# Editing a minibinder against a Micromonospora response regulator

Target, a response regulator transcription factor from Micromonospora (possibly a single domain): MIRSAAEILADVNGDTPRRPEPARPTLDPIDRYVLALLADGHTYTAIGRRIGKSKSATTMHLARLYKRLGARNAAHAVAITIRAGLLPAPDPGADQQ

Starting minibinder, 71 residues: SEEEIERIALEDIGIEFHGDDEADPQDAIDYIQVMYEDQSPEFVARLKRRGAEEFRRMMARHRAEKAAARA

Computed backbone of the complex, before any changes:
């Protein structure tokens, strides 16, 4: 059976036309705050103090946040978030548009 | 590959917990448990073991450097 061009293109783009479609990621205010703190180089312990969570709770929160963003670590999560326009990007590297 | 994933995980432990004097090996284990929960249980157990070892090495070096500075 030959797959349609639309099916092939959707697969290549990583947005497969399957029933479960990943929702556009949205950041509640705590997640945005945490990502901003990560971008500023704060430790997990320091972040936990600011959001009122234990080290374990903070670590798990951040790891779940990374997975929701498709990120492997803090640096990747920050980059994804900036590219999605959910955190400010540095001026001299700003995307044209 | 699992070898590349392991290398990335160990590198990330050093980055994510860099400078966090109050962190302990359990924090690295918790990070790995959530980040790699989709992997096979055998591989996750290996990552946890290797990650805790990497965390301990990093912290032992940090403590030794601080102790040497006081001597």
């Amino acid at each position: 059976m030959i797959r349609s061009a639309a099916e092939i293109l959707a697969d290549v783009n990583g947005d497969t036309p399957r029933r479960p479609e990943p929702a556009r990621p949205t950041l509640d205010p705590i997640d945005r705050y945490v990502l901003a703190l990560l971008a500023d180089g704060h430790t997990y312990t320091a972040i936990g103090r600011r959001i009122g969570k234990s080290k374990s709770a903070t670590t798990m929160h951040l790891a779940r946040l990374y997975k929701r963003l498709g990120a492997r670590n803090a640096a990747h999560a920050v980059a994804i978030t900036i590219r999605a326009g959910l955190l400010p990007a540095p001026d001299p590297g700003a995307d044209q548009q | 590959s699992e070898e590349e994933i392991e290398r990335i995980a160990l590198e990330d432990i050093g980055i994510e917990f860099h400078g966090d004097d109050e962190a302990d090996p359990q924090d690295a284990i918790d990070y790995i448990q959530v980040m790699y929960e989709d992997q096979s249980p055998e591989f996750v157990a290996r990552l946890k073991r290797r990650g805790a070892e990497e965390f301990r090495r990093m912290m032992a070096r940090h403590r030794a450097e601080k102790a040497a500075a006081r001597a």

The binder's first helix meets the target's Tyr44, Asn73 and Ala74. The following loop passes the target's Thr43, Thr45 and Lys55, and the second helix lies along a target helix running from Lys55 to Lys67.

All structures and binding effects here come from calculation, not experiment. Each variant is compared with the incumbent, the best design so far. Its edits come together, so their separate effects remain uncertain.

## Variant 1: E16M and D27V

With E16M and D27V, predicted affinity falls. In the first helix, the binder's Glu16 hydrogen-bonds to the target's Tyr44, Tyr66 and Ala74 backbone; methionine only rests against the tyrosines. In the second helix, Val27 loses aspartate's contact with target Lys55. The starting design remains the incumbent.

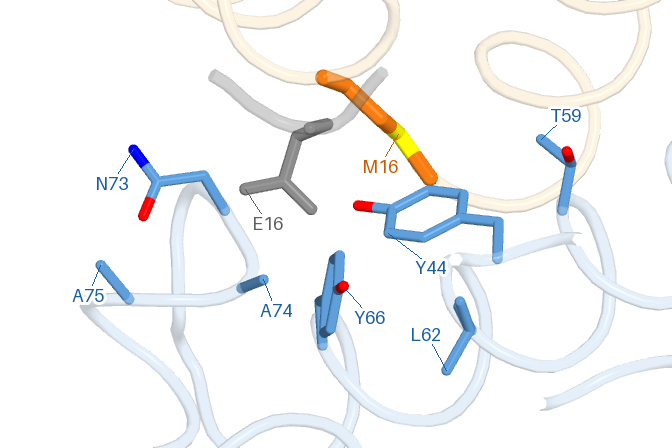
E16M near target Tyr44, Tyr66 and Ala74, with the old side chain gray, the new one orange and target residues blue. Each close-up shows one of several predicted models, with close polar atoms joined by dashes; only those that persist from model to model count as bonds in the text.

## Variant 2: E22L and M35F

E22L and M35F lower predicted affinity. The binder's Leu22, in the loop, keeps its contacts with target Thr45 and Lys55. Phe35, in the second helix, keeps methionine's partners and adds target Lys67. The contacts do not explain the decline.

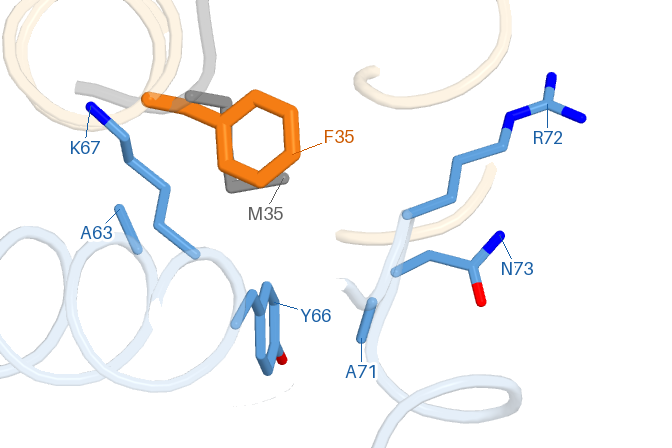
M35F beside target Ala63, Tyr66, Lys67 and Arg72.

## Variant 3: G14V and E16D

Predicted affinity rises with G14V and E16D, making this the incumbent. The binder's shorter Asp16 gives up the hydrogen bond to target Tyr66 but keeps those to Tyr44 and the Ala74 backbone. Val14 has no lasting target contact, though replacing flexible glycine may steady the first helix.

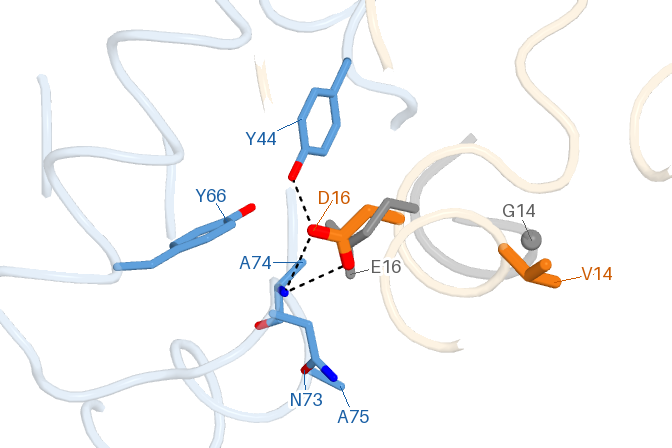
E16D and G14V, with target Tyr44, Tyr66, Asn73 and Ala74.

## Variant 4: D30F and M35W

D30F and M35W send predicted affinity sharply down. The binder's Asp30 had hydrogen-bonded to target Ser56, and Met35 had lain against Ala63, Tyr66 and Lys67. The new complex cannot be modelled reliably, so crowding by the large rings is only a guess.

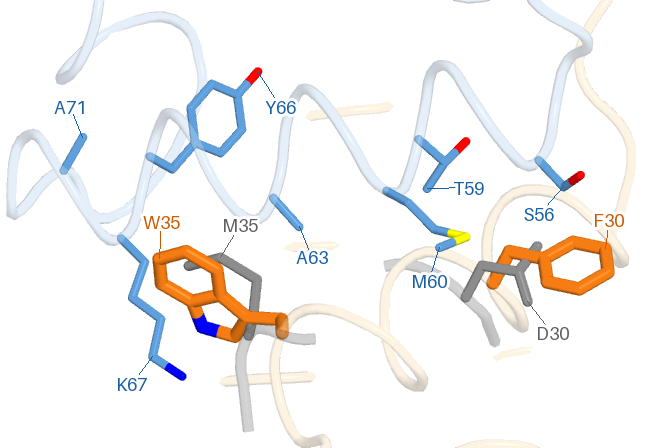
M35W and D30F, with target Ser56, Thr59, Ala63 and Tyr66.

## Variant 5: F17Y and D20S

Under F17Y and D20S, predicted affinity falls steeply. The binder's Tyr17 stays against target Tyr44 and adds a hydrogen bond to Thr59. Ser20, however, loses aspartate's hydrogen bonds to the side chain and backbone of target Thr45, probably loosening the loop.

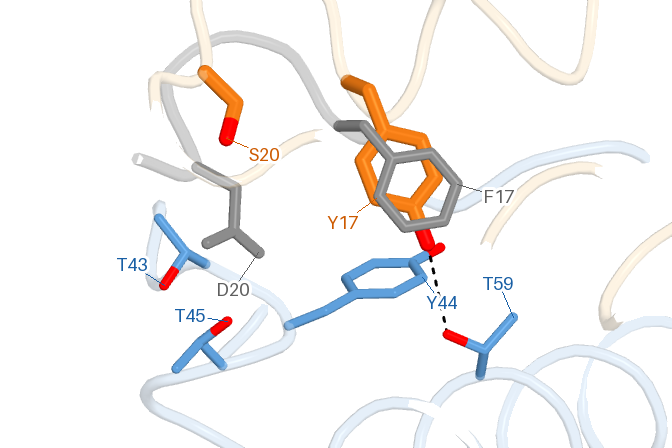
F17Y and D20S near target Thr43, Tyr44, Thr45 and Thr59.

## Variant 6: E22K and A23Q

The loop edits E22K and A23Q reduce predicted affinity. The binder's Lys22 loses the salt bridge that glutamate makes with target Arg49 in the incumbent, and a positive charge plausibly suits this basic patch less. Gln23 only brushes the target.

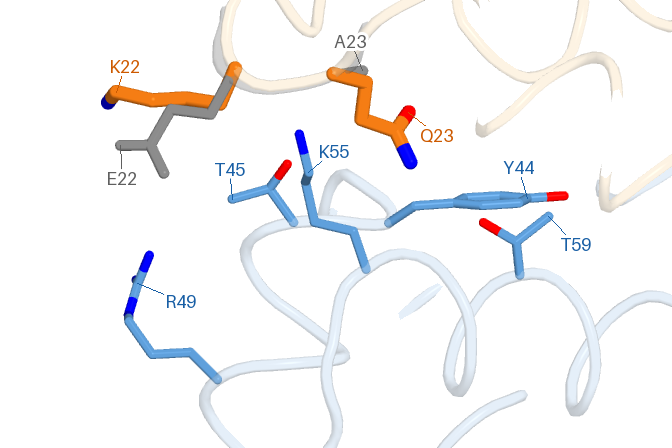
E22K and A23Q beside target Thr45, Arg49 and Lys55.

## Variant 7: I15V and D16L

I15V and D16L leave predicted affinity about level, and the incumbent stays. The binder shifts: Leu16 hydrogen-bonds to target Tyr44 backbone to backbone, and Asp12 bonds to the target's Ala74 backbone instead of Asn73. Val15 remains peripheral. The rearrangement may compensate for the missing carboxylate.

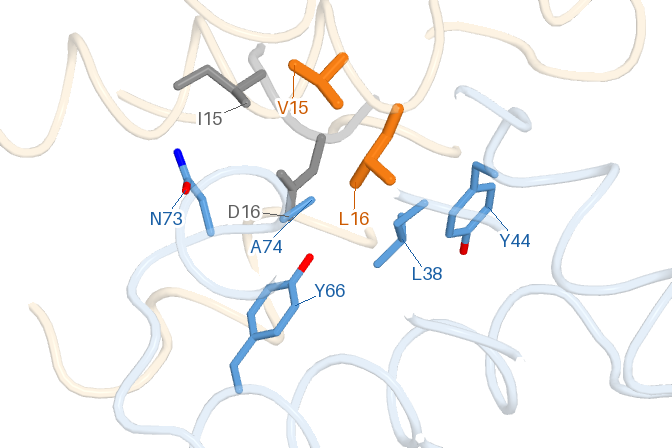
D16L and I15V near target Tyr44, Asn73 and Ala74.

## Variant 8: D16E and D20E

Predicted affinity drops heavily with D16E and D20E. The binder's Glu16 regains target Tyr66, and Glu20 keeps the bonds to Thr45 while adding one to the Tyr44 backbone. Yet binder Asp12 loses close contact with target Asn73, as does Glu22 with Thr45. Longer acids may displace their neighbors.

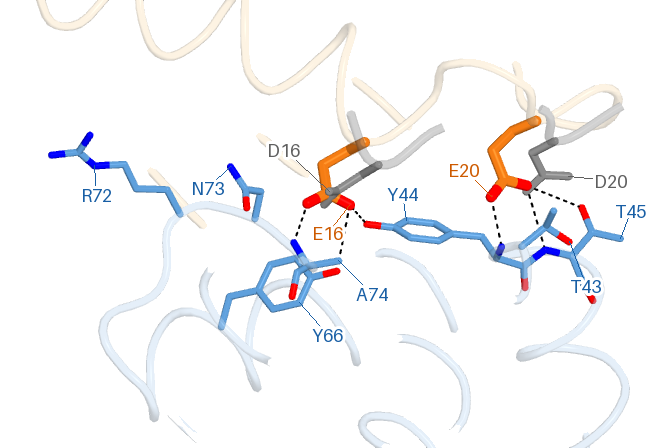
D16E and D20E, with target Tyr44, Thr45, Tyr66 and Ala74.

## Variant 9: I8V and D16E

I8V and D16E bring a fall in predicted affinity. Binder position 8 only grazes target Arg72, before and after. Glu16 again reaches target Tyr66, and again binder Asp12 fits less closely against Asn73. This suggests that aspartate suits position 16 better, despite the hydrogen bond it forgoes.

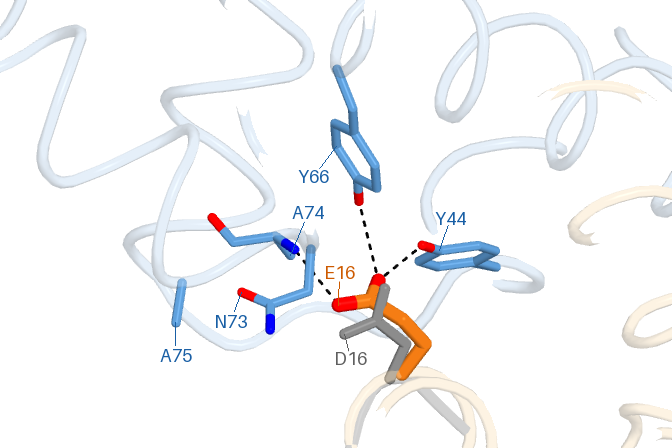
D16E near target Tyr44, Tyr66 and Asn73, with the old binder laid onto the new pose.

## Variant 10: G19N and Y31F

G19N and Y31F raise predicted affinity and are carried forward. In the second helix, the binder's Phe31 stays against target Tyr66 without tyrosine's hydrogen bond to the Arg72 backbone, so the hydroxyl appears dispensable. Asn19, in the loop, lightly meets target Gly41 and Thr43. Neither change clearly explains the gain.

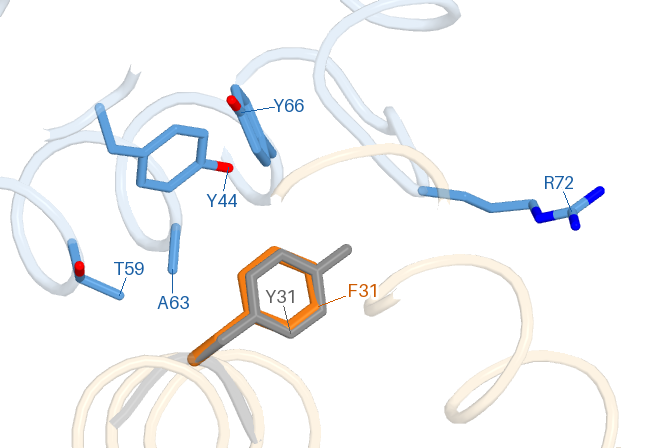
Y31F near target Tyr66 and Arg72, with the old binder superimposed on the new pose.

## Variant 11: D16Y and E22M

With D16Y and E22M, predicted affinity plunges. Both edits remove binder acids, one facing target Tyr44 and Ala74, the other Thr45. No trustworthy binding arrangement emerges, leaving no new contacts to interpret.

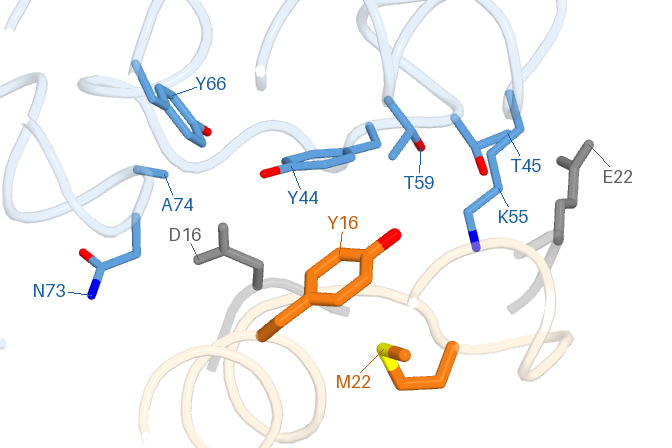
D16Y and E22M, with target Tyr44, Thr45, Lys55 and Ala74.

## Variant 12: D16I and M35F

A large fall in predicted affinity follows D16I and M35F. The binder's Ile16 loses aspartate's hydrogen bonds, and Asp12 lets go of target Asn73. Unlike leucine earlier, isoleucine finds no substitute bond. Phe35 also loses methionine's contact with target Arg72.

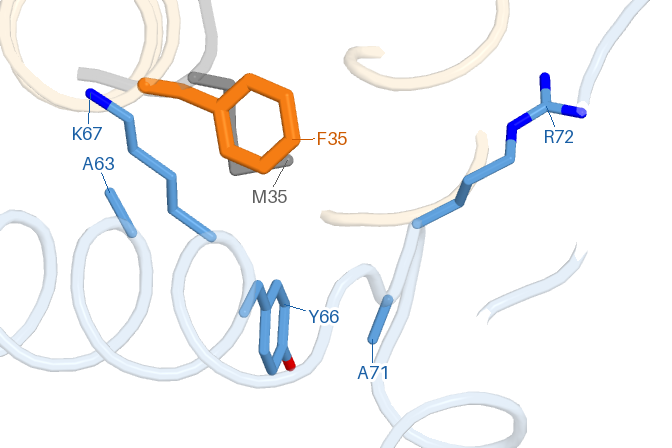
M35F beside target Ala63, Tyr66, Lys67 and Arg72.

## Variant 13: D12R and E22Q

D12R and E22Q cut predicted affinity severely. In the first helix, the binder's Arg12 trades a hydrogen bond to target Asn73 for one to the Arg72 backbone, bringing like charges together in a probable repulsion. Gln22 keeps target Thr45 but loses the backbone's bond to Lys55.

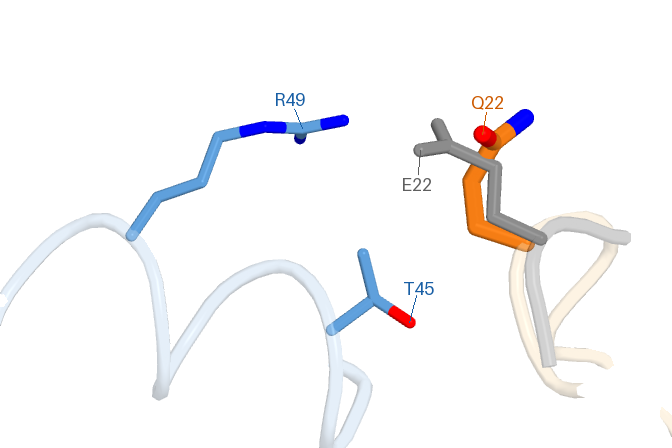
E22Q near target Thr45 and Arg49, with the old binder laid onto the new pose.

## Variant 14: F17R and F31N

Predicted affinity falls a long way with F17R and F31N. The binder's Arg17 still touches target Tyr44 and hydrogen-bonds to Thr59, while Asn31 loses contact with Tyr66. Replacing both rings with polar groups likely sacrifices nonpolar burial against the target's tyrosines.

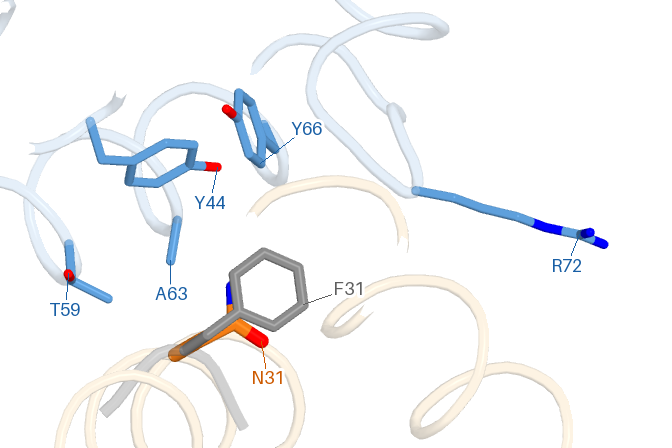
F31N among target Thr59, Ala63 and Tyr66.

## Variant 15: D12S and V34D

After D12S and V34D, predicted affinity is essentially unchanged, so the incumbent stands. The binder's Ser12 preserves the hydrogen bond to target Asn73 and adds one to the Arg72 backbone. In the second helix, Asp34 loses valine's contacts with target Ala63 and Arg64 but bonds to the Met60 backbone. Gains and losses may cancel.

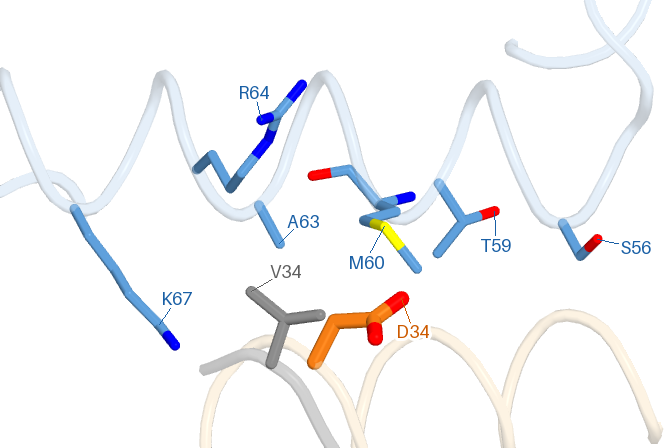
V34D beside target Met60, Ala63, Arg64 and Lys67.

## Variant 16: I15L and D27M

I15L and D27M lift predicted affinity, giving a new incumbent. The binder's Met27 lies against both Tyr44 and Lys55 of the target, although the salt bridges from binder Asp24 and Asp27 to Lys55 disappear. Leu15, like isoleucine, only skims target Asn73. The long nonpolar methionine may be worth more than exposed charge pairs.

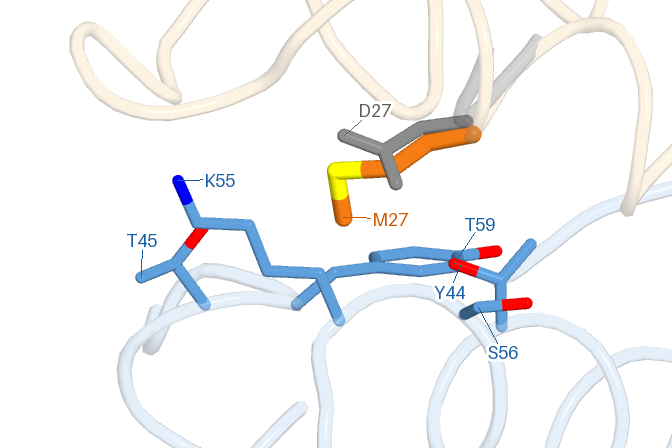
D27M near target Tyr44 and Lys55.

## Variant 17: D16N and V34S

With D16N and V34S, predicted affinity sinks markedly. The binder's Asn16 retains aspartate's hydrogen bonds but loses its charge and its snug contact with target Ala74. Ser34 gives up valine's contacts with target Met60, Ala63 and Arg64 and, unlike Asp34, forms no replacement bond. Either loss could matter.

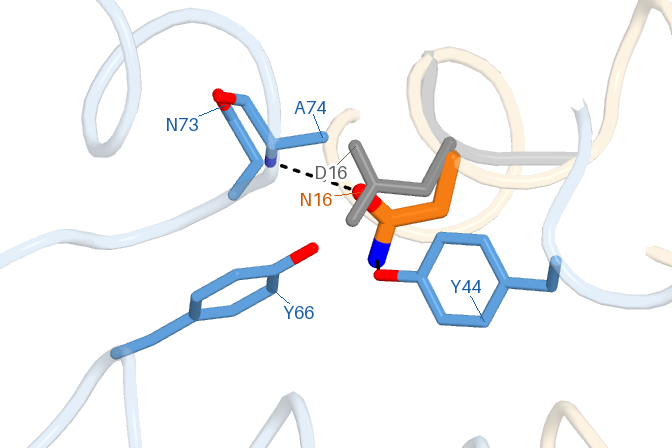
D16N beside target Tyr44, Asn73 and Ala74.

## Variant 18: D20E and M27N

Predicted affinity falls with D20E and M27N. The binder's Glu20 keeps aspartate's hydrogen bonds, but Glu22 again slips from target Thr45. Asn27 loses target Tyr44 and scarcely reaches Lys55, consistent with a preference for a longer nonpolar side chain.

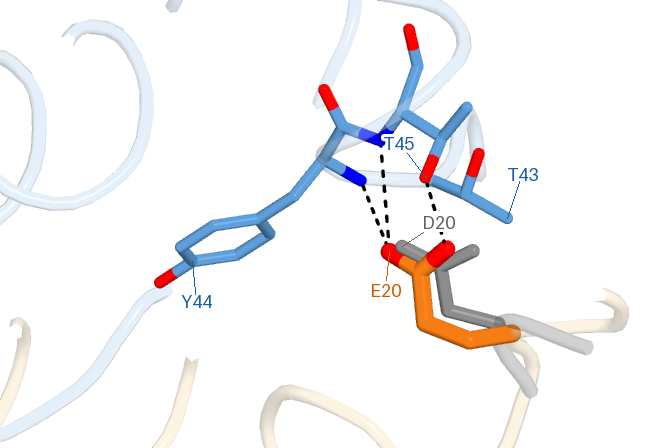
D20E beside target Thr43, Tyr44 and Thr45.

## What this target wants

The best design is variant 16, carrying G14V, I15L, E16D, G19N, D27M and Y31F. Its predicted affinity is far above the start's, and its interface is modelled with confidence.

Final sequence: SEEEIERIALEDIVLDFHNDDEADPQMAIDFIQVMYEDQSPEFVARLKRRGAEEFRRMMARHRAEKAAARA

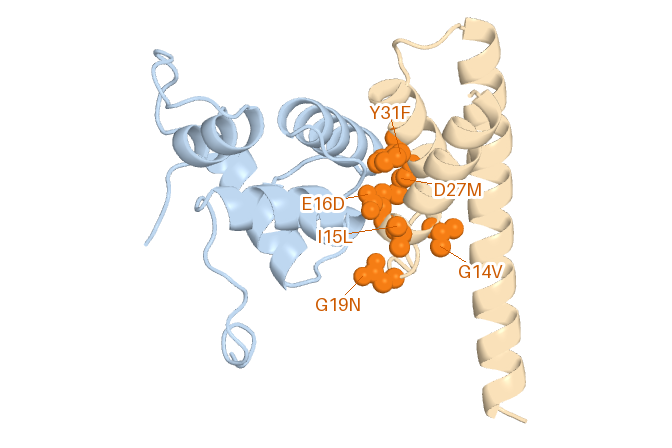
The final complex, target pale blue and binder pale orange, with side chains that differ from the start as orange spheres.

In the binder's first helix and loop, the predictions favor short acids: Asp16 for the target's Tyr44 and Ala74 backbone, and Asp20 for Thr45 and the Tyr44 backbone. Leucine at 16 is tolerated in a shifted pose. Binder position 12 suits a small partner for target Asn73, either aspartate or serine.

They also favor nonpolar binder side chains at the target's tyrosines: Phe17 and Met27 against Tyr44, and Phe31 and Met35 against Tyr66. Binder Val34 covers target Met60, Ala63 and Arg64, though aspartate is tolerated alongside Ser12, and binder Asp30 bonds to target Ser56. Around the edges, binder Glu11, Glu22 and Glu37 pair with target Arg72, Arg49 and Lys67, respectively.

With the caution that every edit had a partner, the predictions argue against positive charge at binder positions 12 and 22, longer acids at 16 and 20, polar replacements for Phe17, and aromatic rings at 35. An added hydrogen bond alone is a poor guide to predicted affinity here.